# Editing a minibinder against a winged helix-turn-helix regulator

The target was a winged helix-turn-helix transcriptional regulator from a Betaproteobacteria bacterium.

Target sequence: MAARRKHPEMLAVLEQFRILFKSARRHYYHVERQAGISGAQLWALAEVAANPGVEVGHLARTLAIHQSTASNLLRRLQTQKLVSRKRQGKDQRSVQLFATGKGFRVLKGAPKPLIGVLQQALSDLPRRSLQVLHIHLGKVISAMKAKDLQARAIPLSLIE

Starting binder sequence: MSKSEKVYEDLAYIIDYIIYYIARYGGNYSKEFRKKAKKVRKKLKNLRKENADAKTIVEKIKEALKDLIDDPEELERWNKVIDELLK

Modelled complex:
Amino acid sequence: MAARRKHPEMLAVLEQFRILFKSARRHYYHVERQAGISGAQLWALAEVAANPGVEVGHLARTLAIHQSTASNLLRRLQTQKLVSRKRQGKDQRSVQLFATGKGFRVLKGAPKPLIGVLQQALSDLPRRSLQVLHIHLGKVISAMKAKDLQARAIPLSLIE
Amino acid sequence: MSKSEKVYEDLAYIIDYIIYYIARYGGNYSKEFRKKAKKVRKKLKNLRKENADAKTIVEKIKEALKDLIDDPEELERWNKVIDELLK
């Protein structure tokens, strides 16, 4: 009975997870070495560059991260002079974000894809395939006895 | 590298970034949009060939972007990005 379980399918899926994790970590290593910023910082910079005047809250929602995490990423990017802040409106309550010339030069020289290899691959999936994947990954998470649901809003490049 | 050469290189990449972003996230990437984008790229190349100074390059490209970017508020935000290249 135990020897006849569907062991090959479990091992095949495990091999897929190993490829996903190793490939993502290798890319983030290259990003840090070549661009001097984390993968999360690079993704944030790319989004600011694509959306001049974007606000921190919008950026956090786009990246699916906590607003405090987005604020910390932006503060580091500002310190490196890759983004700038401009206040907008008469009461100066709205803060707009802009990529600098130096920020665009970092984007030009950075390893592609700018948003991350896993993020780009998921973006490129057909909608139906992504929906099916979401369902089955949800089942795997539900079956795990030890899990960290707080991780849902932590950037992949900052995990571990 | 001269200020004009730095501005040219930064603008060339920024224009490509605008076009890439619209192509990827703007839905229908029309034939008309592609023609307008080609004109902006050609304008930048001609300014380079004319040895235009950095201020002239920025001013002429901002004018050319009016044809590429329809939303006045979006155009103004890009103009802020491009003006910073002179600093």

All structures and binding effects described here came from computational prediction rather than measurement.

## Round 1

The binder's tyrosine 13 was changed to aspartate and tryptophan 78 to histidine. Tyr13, in helix 1, had rested on the target's Phe104, Leu107 and Lys108, and Trp78, in helix 4, on its Pro52 and Phe104.

The predicted result was a loss in binding relative to the starting design, which remained the parent sequence. Asp13 formed a salt bridge with the target's Lys108, His78 kept only Pro52, and the binder's Tyr25 gained a hydrogen bond to the target's Gln120. These polar gains probably could not repay the lost packing around Phe104.

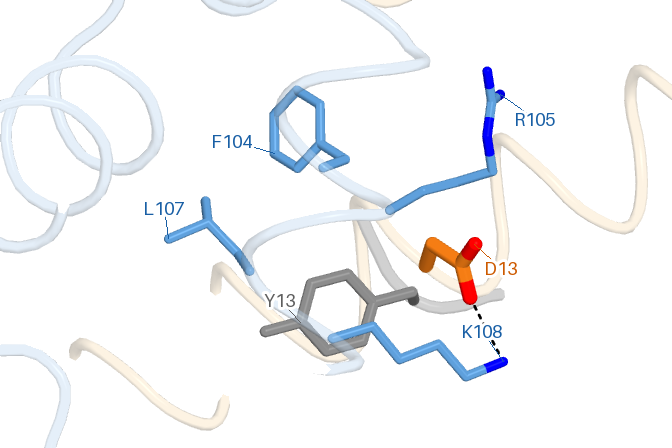
Tyrosine 13 to aspartate beside Phe104, Arg105, Leu107 and Lys108, with the old side chain gray, the new one orange and target residues blue. Throughout, dashed lines are the polar contacts of just the one model drawn; only those that persist from model to model count as bonds in the text.

## Round 2

Isoleucine 14 became leucine and glutamate 84 became aspartate. Ile14 had touched the target's Phe104 from helix 1, while Glu84 in helix 4 had paired with its Lys86.

Modelled binding moved sharply downward. No reliable bound arrangement emerged, so the cause was unclear, although even conservative edits alter a side chain's branching or reach.

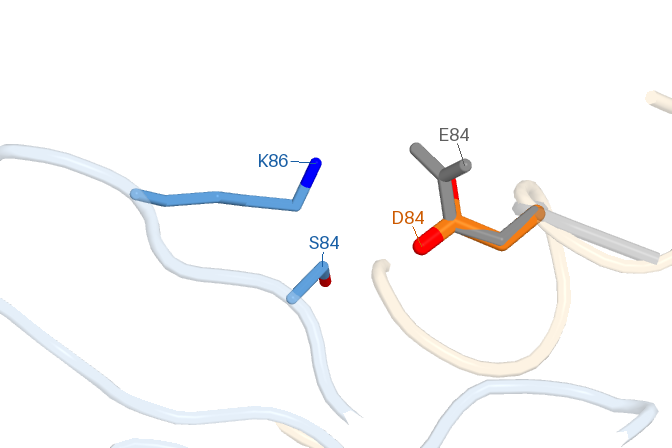
Glutamate 84 to aspartate, overlaid on the parent's pose, near the target's Ser84 and Lys86.

## Round 3

This round changed aspartate 10 to glutamine and tyrosine 17 to methionine, both in helix 1. Asp10 had formed a salt bridge with the target's Arg105. Tyr17 had hydrogen-bonded to the backbone of the target's Ala46 and nestled among Ala49, Ala50, Phe104, Leu107 and Leu114.

The variant's predicted binding badly underperformed the parent sequence. It could not be placed with confidence; losing a charge pair and a well-embedded ring together may have been too much.

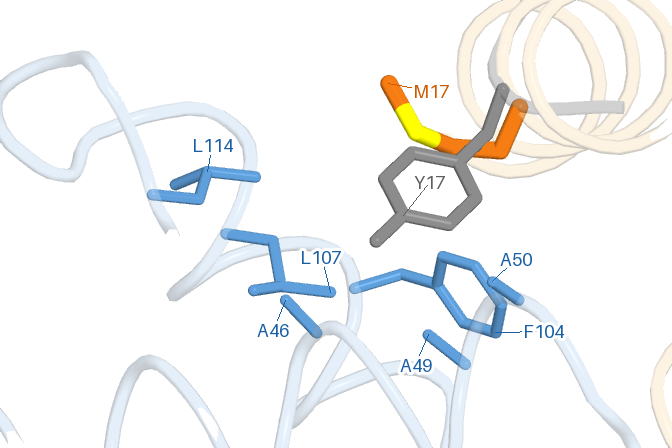
Tyrosine 17 to methionine, overlaid on the parent's pose, among the target's Ala46, Ala49, Ala50, Phe104, Leu107 and Leu114.

## Round 4

Tyrosine 13 went to arginine and valine 81 to alanine. Tyr13 had covered the target's Phe104, Leu107 and Lys108, and Val81, in helix 4, its Pro52 and Phe104.

The computed affinity was lower. The binder shifted, with Arg13 against the target's Phe104 and Arg105, and Ala81 reaching only Pro52. The binder's Asp10 lost its salt bridge, although its Asp16 paired with the target's Lys108 and its Tyr20 met Lys112 and Leu114. Repulsion from Arg105 and thinner packing at position 81 were both plausible costs.

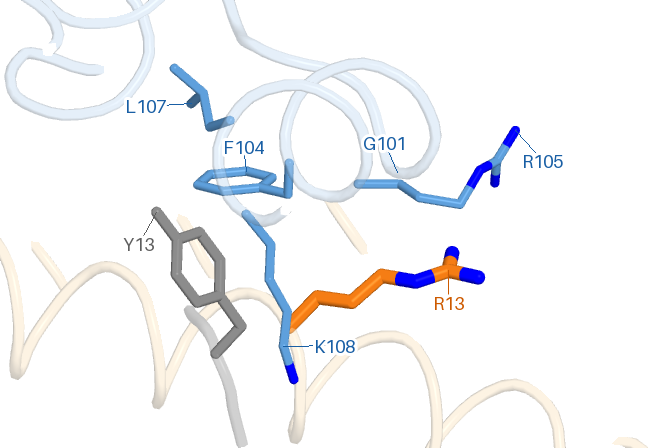
Tyrosine 13 to arginine, with the target's Gly101, Phe104, Arg105, Leu107 and Lys108.

## Round 5

The only edit was tyrosine 21 to phenylalanine. This helix 1 residue had leaned on the target's Ala50 and hydrogen-bonded to Asn51.

The edited binder was predicted to engage the target less tightly than the parent sequence did. Phe21 kept Ala50 but lost the hydrogen bond, and the binder's Lys87 came near the target's like-charged Lys86. Without its hydroxyl, the ring apparently suited this spot less well.

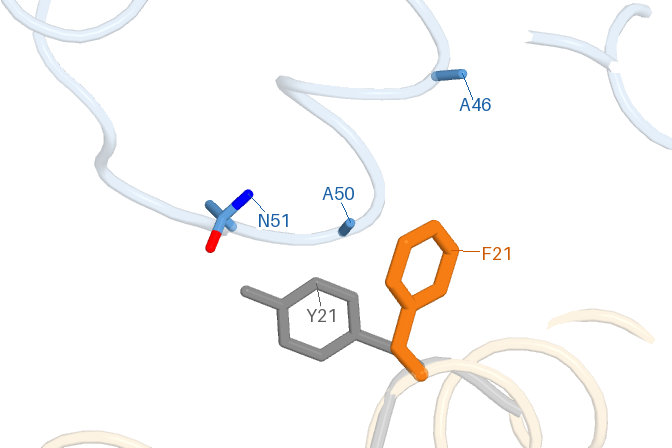
Tyrosine 21 to phenylalanine beside the target's Ala46, Ala50 and Asn51.

## Round 6

Lysine 80, in helix 4, was changed to glutamate. It had hydrogen-bonded to the target's Gln88 and lain across Phe98.

The prediction was a loss against the parent sequence. Glu80 kept Phe98 and paired with the target's Lys86, but the binder's Glu84 lost its own bridge to that lysine. The edit seemed merely to relocate a salt bridge while giving up the bond to Gln88.

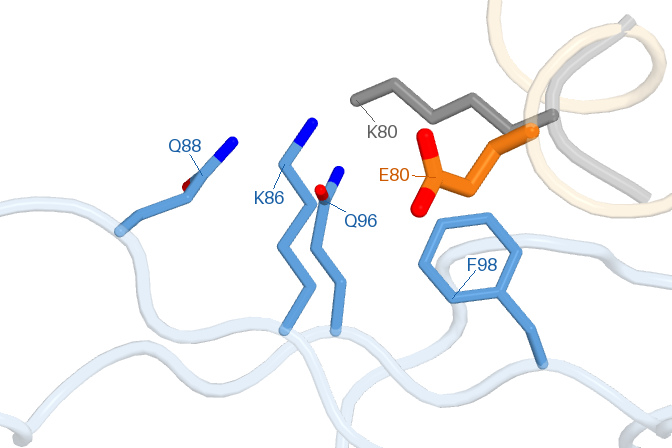
Lysine 80 to glutamate, with the target's Lys86, Gln88, Gln96 and Phe98.

## Round 7

Tryptophan 78 became tyrosine and valine 81 became leucine. Both had sat against the target's Pro52 and Phe104.

Per the model, binding dropped steeply, and no trustworthy pose was found. Reshaping neighbours on the same patch may have spoiled their joint fit, but neither edit could be blamed individually.

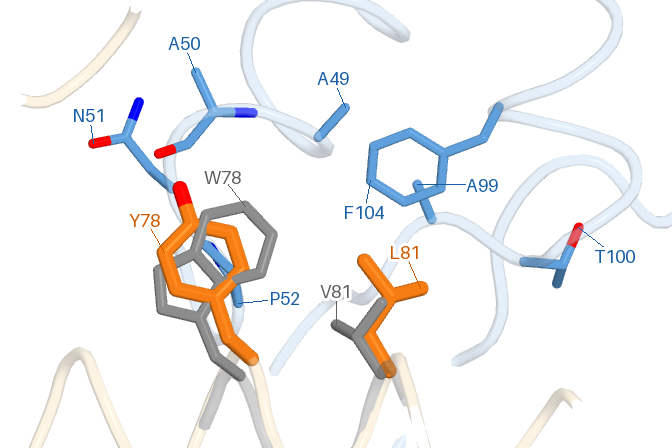
Valine 81 to leucine and tryptophan 78 to tyrosine, overlaid on the parent's pose, near the target's Ala50, Pro52 and Phe104.

## Round 8

Aspartate 10 went to glutamate and tyrosine 13 to isoleucine. Asp10 had paired with the target's Arg105, and Tyr13 had spanned its Phe104, Leu107 and Lys108.

Predicted binding fell far short of the parent sequence, and the placement was uncertain. Charge was conserved, so the longer acid or the loss of the broad ring could have been responsible.

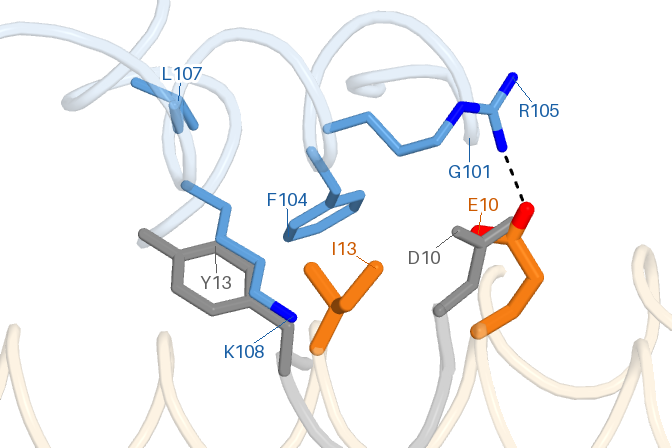
Tyrosine 13 to isoleucine and aspartate 10 to glutamate, with the target's Gly101, Phe104, Arg105, Leu107 and Lys108.

## Round 9

Tyrosine 17 was changed to phenylalanine and arginine 24 to tyrosine. Tyr17 had occupied the target's hydrophobic pocket, bonding to the Ala46 backbone, while Arg24, further along helix 1, had paired with the target's Asp124.

The expected affinity was lower. In a shifted pose, Phe17 stayed in the pocket but lost Ala46 and Leu114, and Tyr24 lay on the target's Pro113 and Gln120. The binder's Asp16 gained a bridge to the target's Lys108 and its Tyr13 traded Leu107 for Arg105, while its Asp10 lost Arg105 and its Trp78 left Pro52. The rearrangement may have cost more than it returned.

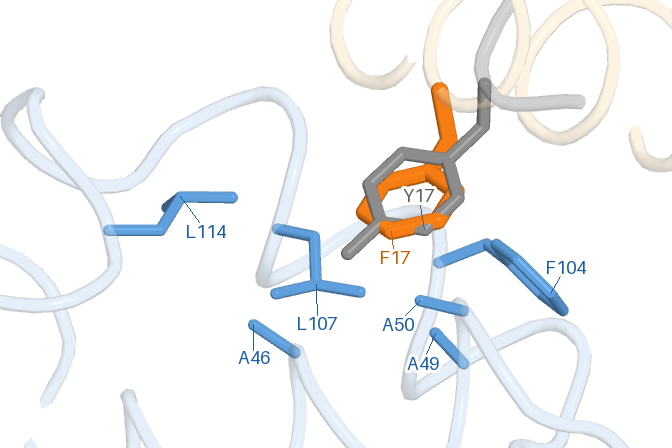
Tyrosine 17 to phenylalanine among the target's Ala46, Ala49, Ala50, Phe104, Leu107 and Leu114.

## Round 10

Tyrosine 17 became leucine and lysine 80 became threonine. Tyr17 had filled the pocket between the target's Ala49 and Leu114, and Lys80 had contacted its Gln88 and Phe98.

This binder was modelled as gripping less tightly than the parent sequence. Leu17 touched only the target's Phe104, Thr80 met Lys86 and Phe98 but not Gln88, and the binder's Arg24 lost its salt bridge. Leucine was probably too small for the pocket.

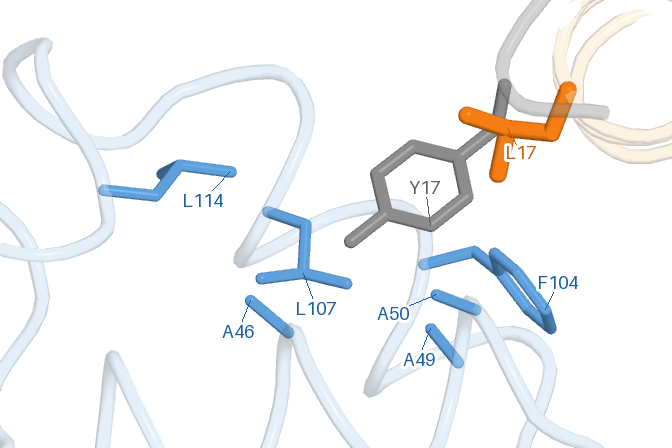
Tyrosine 17 to leucine, with the target's Ala46, Ala49, Ala50, Phe104, Leu107 and Leu114.

## Round 11

The edits were aspartate 10 to glutamate and tryptophan 78 to valine. Asp10 had bridged to the target's Arg105, and Trp78 had covered its Pro52 and Phe104.

The computed result was a large loss, without a dependable pose. Valine offers much less surface than tryptophan, though Glu10, shared with round 8, was also suspect.

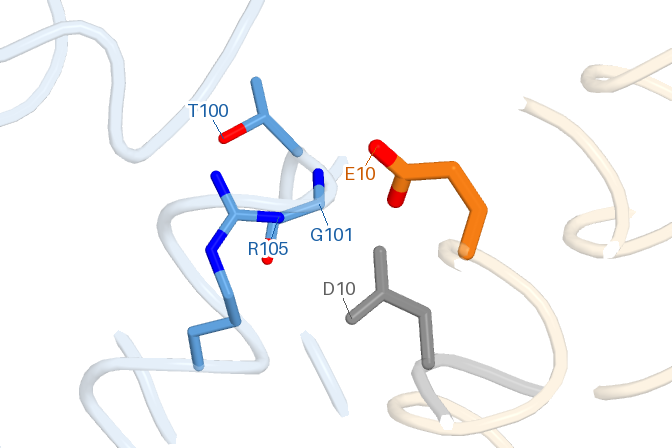
Aspartate 10 to glutamate near the target's Thr100, Gly101 and Arg105.

## Round 12

Tyrosine 21, which had touched the target's Ala50 and hydrogen-bonded to Asn51, was changed to leucine.

Modelled binding moved upward, and this variant became the parent sequence. Leu21 kept only Ala50, the binder's Tyr17 lost the target's Leu107, and the binder's Lys87 approached the target's Lys86. The contacts did not explain the gain. Since phenylalanine had shed the same hydrogen bond and fared worse, a compact aliphatic side chain may simply have fitted better than a ring.

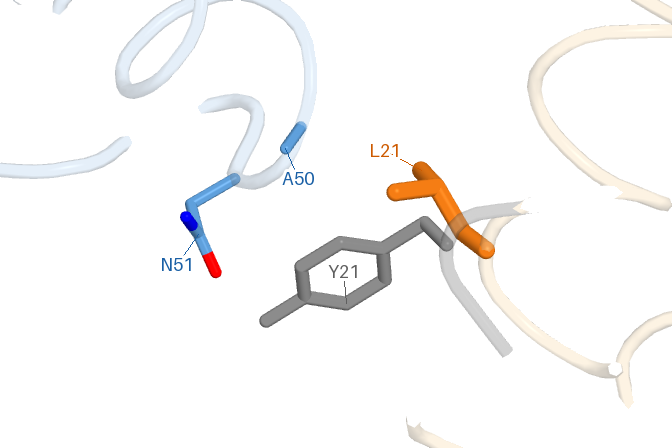
Tyrosine 21 to leucine beside the target's Ala50 and Asn51.

## Round 13

Lysine 6 went to tryptophan and arginine 24 to leucine. Lys6, early in helix 1, had sat near the target's like-charged Arg105, and Arg24 had paired with its Asp124.

The variant was predicted to underperform the parent sequence severely, and its position on the target was unresolved. Any relief of repulsion was perhaps outweighed by putting hydrophobic groups beside charged target residues.

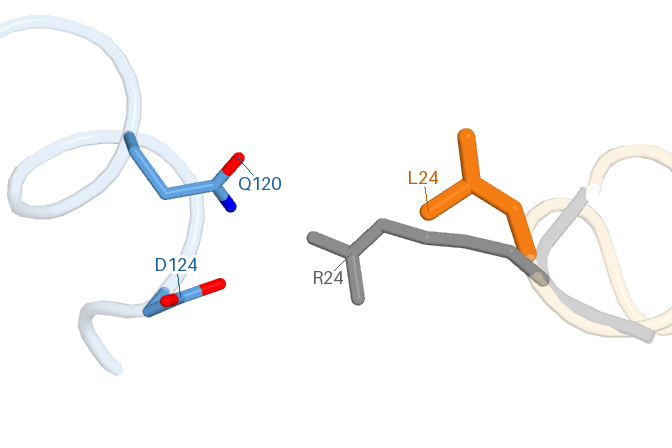
Arginine 24 to leucine, overlaid on the parent's pose, near the target's Gln120 and Asp124.

## Round 14

Aspartate 10 became glycine and arginine 77 became lysine. Asp10 had paired with the target's Arg105, while Arg77 in helix 4 had rested on its Pro52.

The predicted affinity was much lower, with no convincing complex. Glycine may have destabilized helix 1, and lysine lacks arginine's flat packing surface, but these effects were not separable.

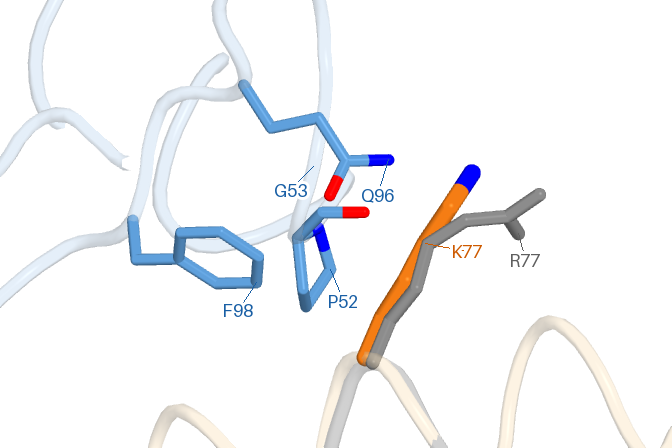
Arginine 77 to lysine, overlaid on the parent's pose, with the target's Pro52, Gly53, Gln96 and Phe98.

## Round 15

Arginine 24 was changed to phenylalanine and glutamate 84 to tryptophan. They had formed salt bridges with the target's Asp124 and Lys86, respectively.

The binder was expected to hold the target far less tightly than the parent sequence did. No pose was credible; bulky rings in place of both charged residues may have been hard to accommodate.

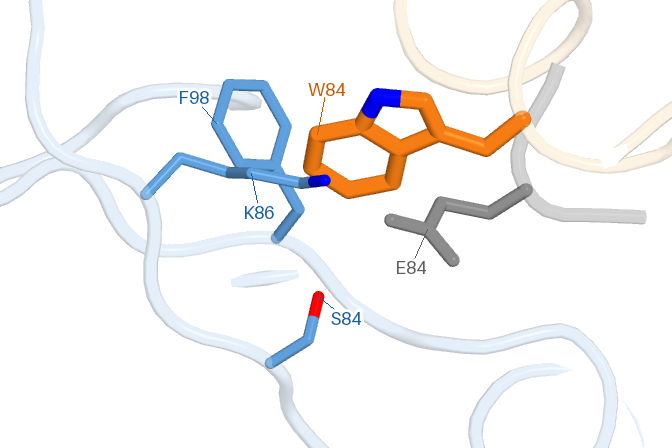
Glutamate 84 to tryptophan near the target's Ser84, Lys86 and Phe98.

## Round 16

Tyrosine 13 went to aspartate and tyrosine 17 to phenylalanine. Tyr13 had contacted the target's Phe104, Leu107 and Lys108, and Tyr17 its Ala46 backbone, Ala49, Ala50 and Phe104.

The prediction was a heavy loss. Asp13 only grazed the target's Lys108, Phe17 now lay against Leu107 and Lys108, and the binder's Lys80 left the target's Phe98. Without the neighbouring ring at position 13, Phe17 seemed to slip from its seat.

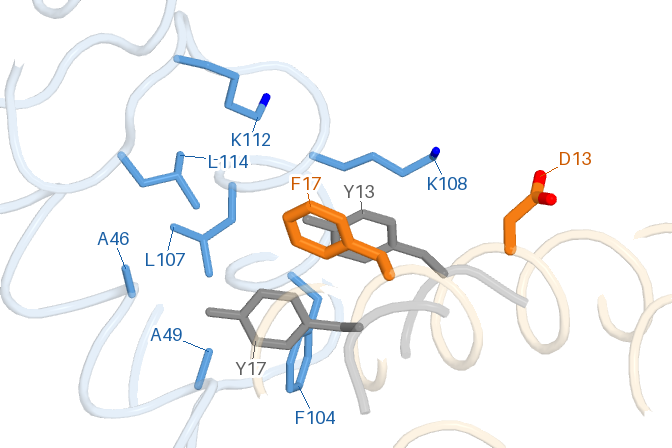
Tyrosine 17 to phenylalanine and tyrosine 13 to aspartate, with target residues including Ala49, Phe104, Leu107 and Lys108.

## Round 17

Tryptophan 78 became phenylalanine and glutamate 84 became methionine. Trp78 had touched the target's Pro52 and Phe104, and Glu84 had paired with its Lys86.

Per the model, binding rose, making this the new parent sequence. Phe78 retained Pro52, while Met84 stretched along the target's Lys86, Phe98 and Thr100. Flexible nonpolar packing may have been worth more than an exposed salt bridge, although neither edit was tested alone.

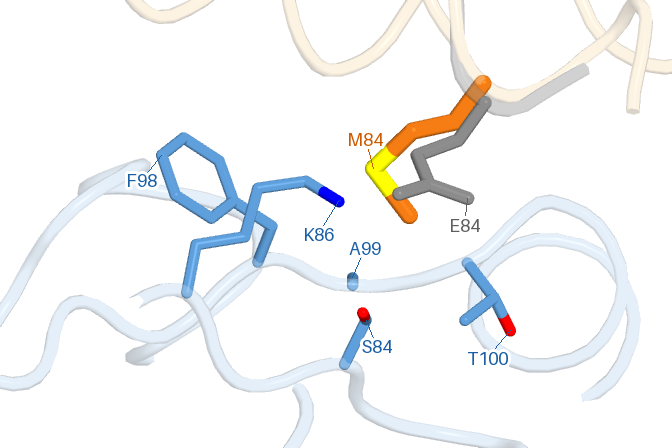
Glutamate 84 to methionine, with the target's Ser84, Lys86, Phe98, Ala99 and Thr100.

## Round 18

Tyrosine 17 was changed to phenylalanine and tyrosine 25 to arginine. Tyr17 had bonded to the target's Ala46 backbone and touched Ala49, Ala50, Phe104 and Leu114. Tyr25, in helix 1, had made no lasting target contact.

In predicted binding the variant outperformed the parent sequence, and both edits were kept. Phe17 lost the hydrogen bond but added the target's Leu107, while Arg25 still found no steady partner. The binder's Asp16 paired with the target's Lys108, its Tyr13 traded Leu107 for Arg105, and its Asp10 and Arg24 lost their salt bridges. Fuller pocket packing may have helped, but Phe17 had also appeared in weaker variants, so any benefit probably depended on context.

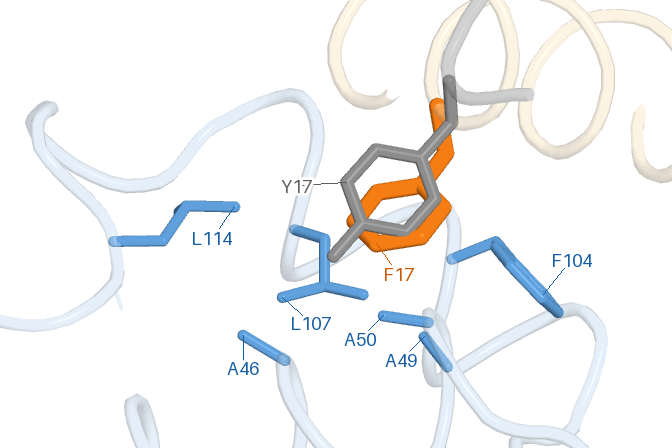
Tyrosine 17 to phenylalanine among the target's Ala46, Ala49, Ala50, Phe104, Leu107 and Leu114.

## The resulting design

The best design came from round 18 and carried Phe17, Leu21, Arg25, Phe78 and Met84. It was predicted to bind far better than the starting design, with a confidently modelled interface.

Final binder sequence: MSKSEKVYEDLAYIIDFIIYLIARRGGNYSKEFRKKAKKVRKKLKNLRKENADAKTIVEKIKEALKDLIDDPEELERFNKVIDMLLK

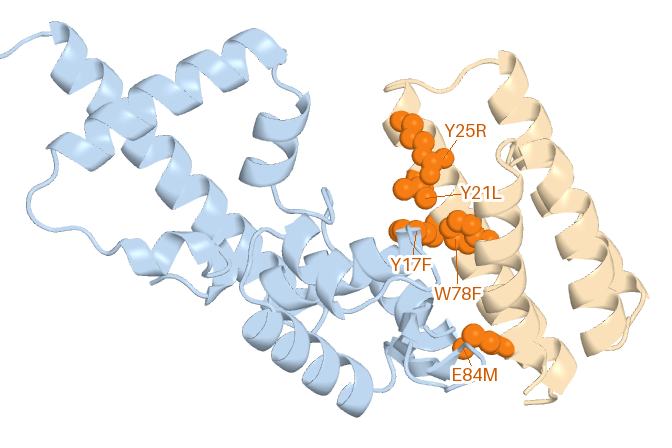
The final complex, with the target pale blue, the binder pale orange and side chains that differ from the start as orange spheres.

## What the target wants

The predictions favored a largely nonpolar interface centred on the target's Phe104. On binder helix 1, they favored an aromatic ring at position 17, in the pocket of the target's Ala49, Ala50, Phe104, Leu107 and Leu114, flanked by the binder's Tyr13, Ile14 and Tyr20. At position 21, leucine suited the target's Ala50 better than either ring.

On helix 4, the preferred design placed Arg77, Phe78 and Val81 around the target's Pro52, with Lys80 and a flexible Met84 over its Phe98. Polar support came from the binder's Asp16 and Arg24, meeting the target's Lys108 and Gln120. The starting salt bridges were all absent by the end, yet every variant replacing the binder's Asp10 or Arg24 had fared worse.

The predictions argued against replacing those residues, removing the rings at binder positions 13, 17 or 78, or reversing the charge at 80. Apart from the last, those warnings rested on paired edits and were correspondingly tentative. Overall, the predictions favored well-fitted packing over new charge pairs bought at the expense of existing contacts.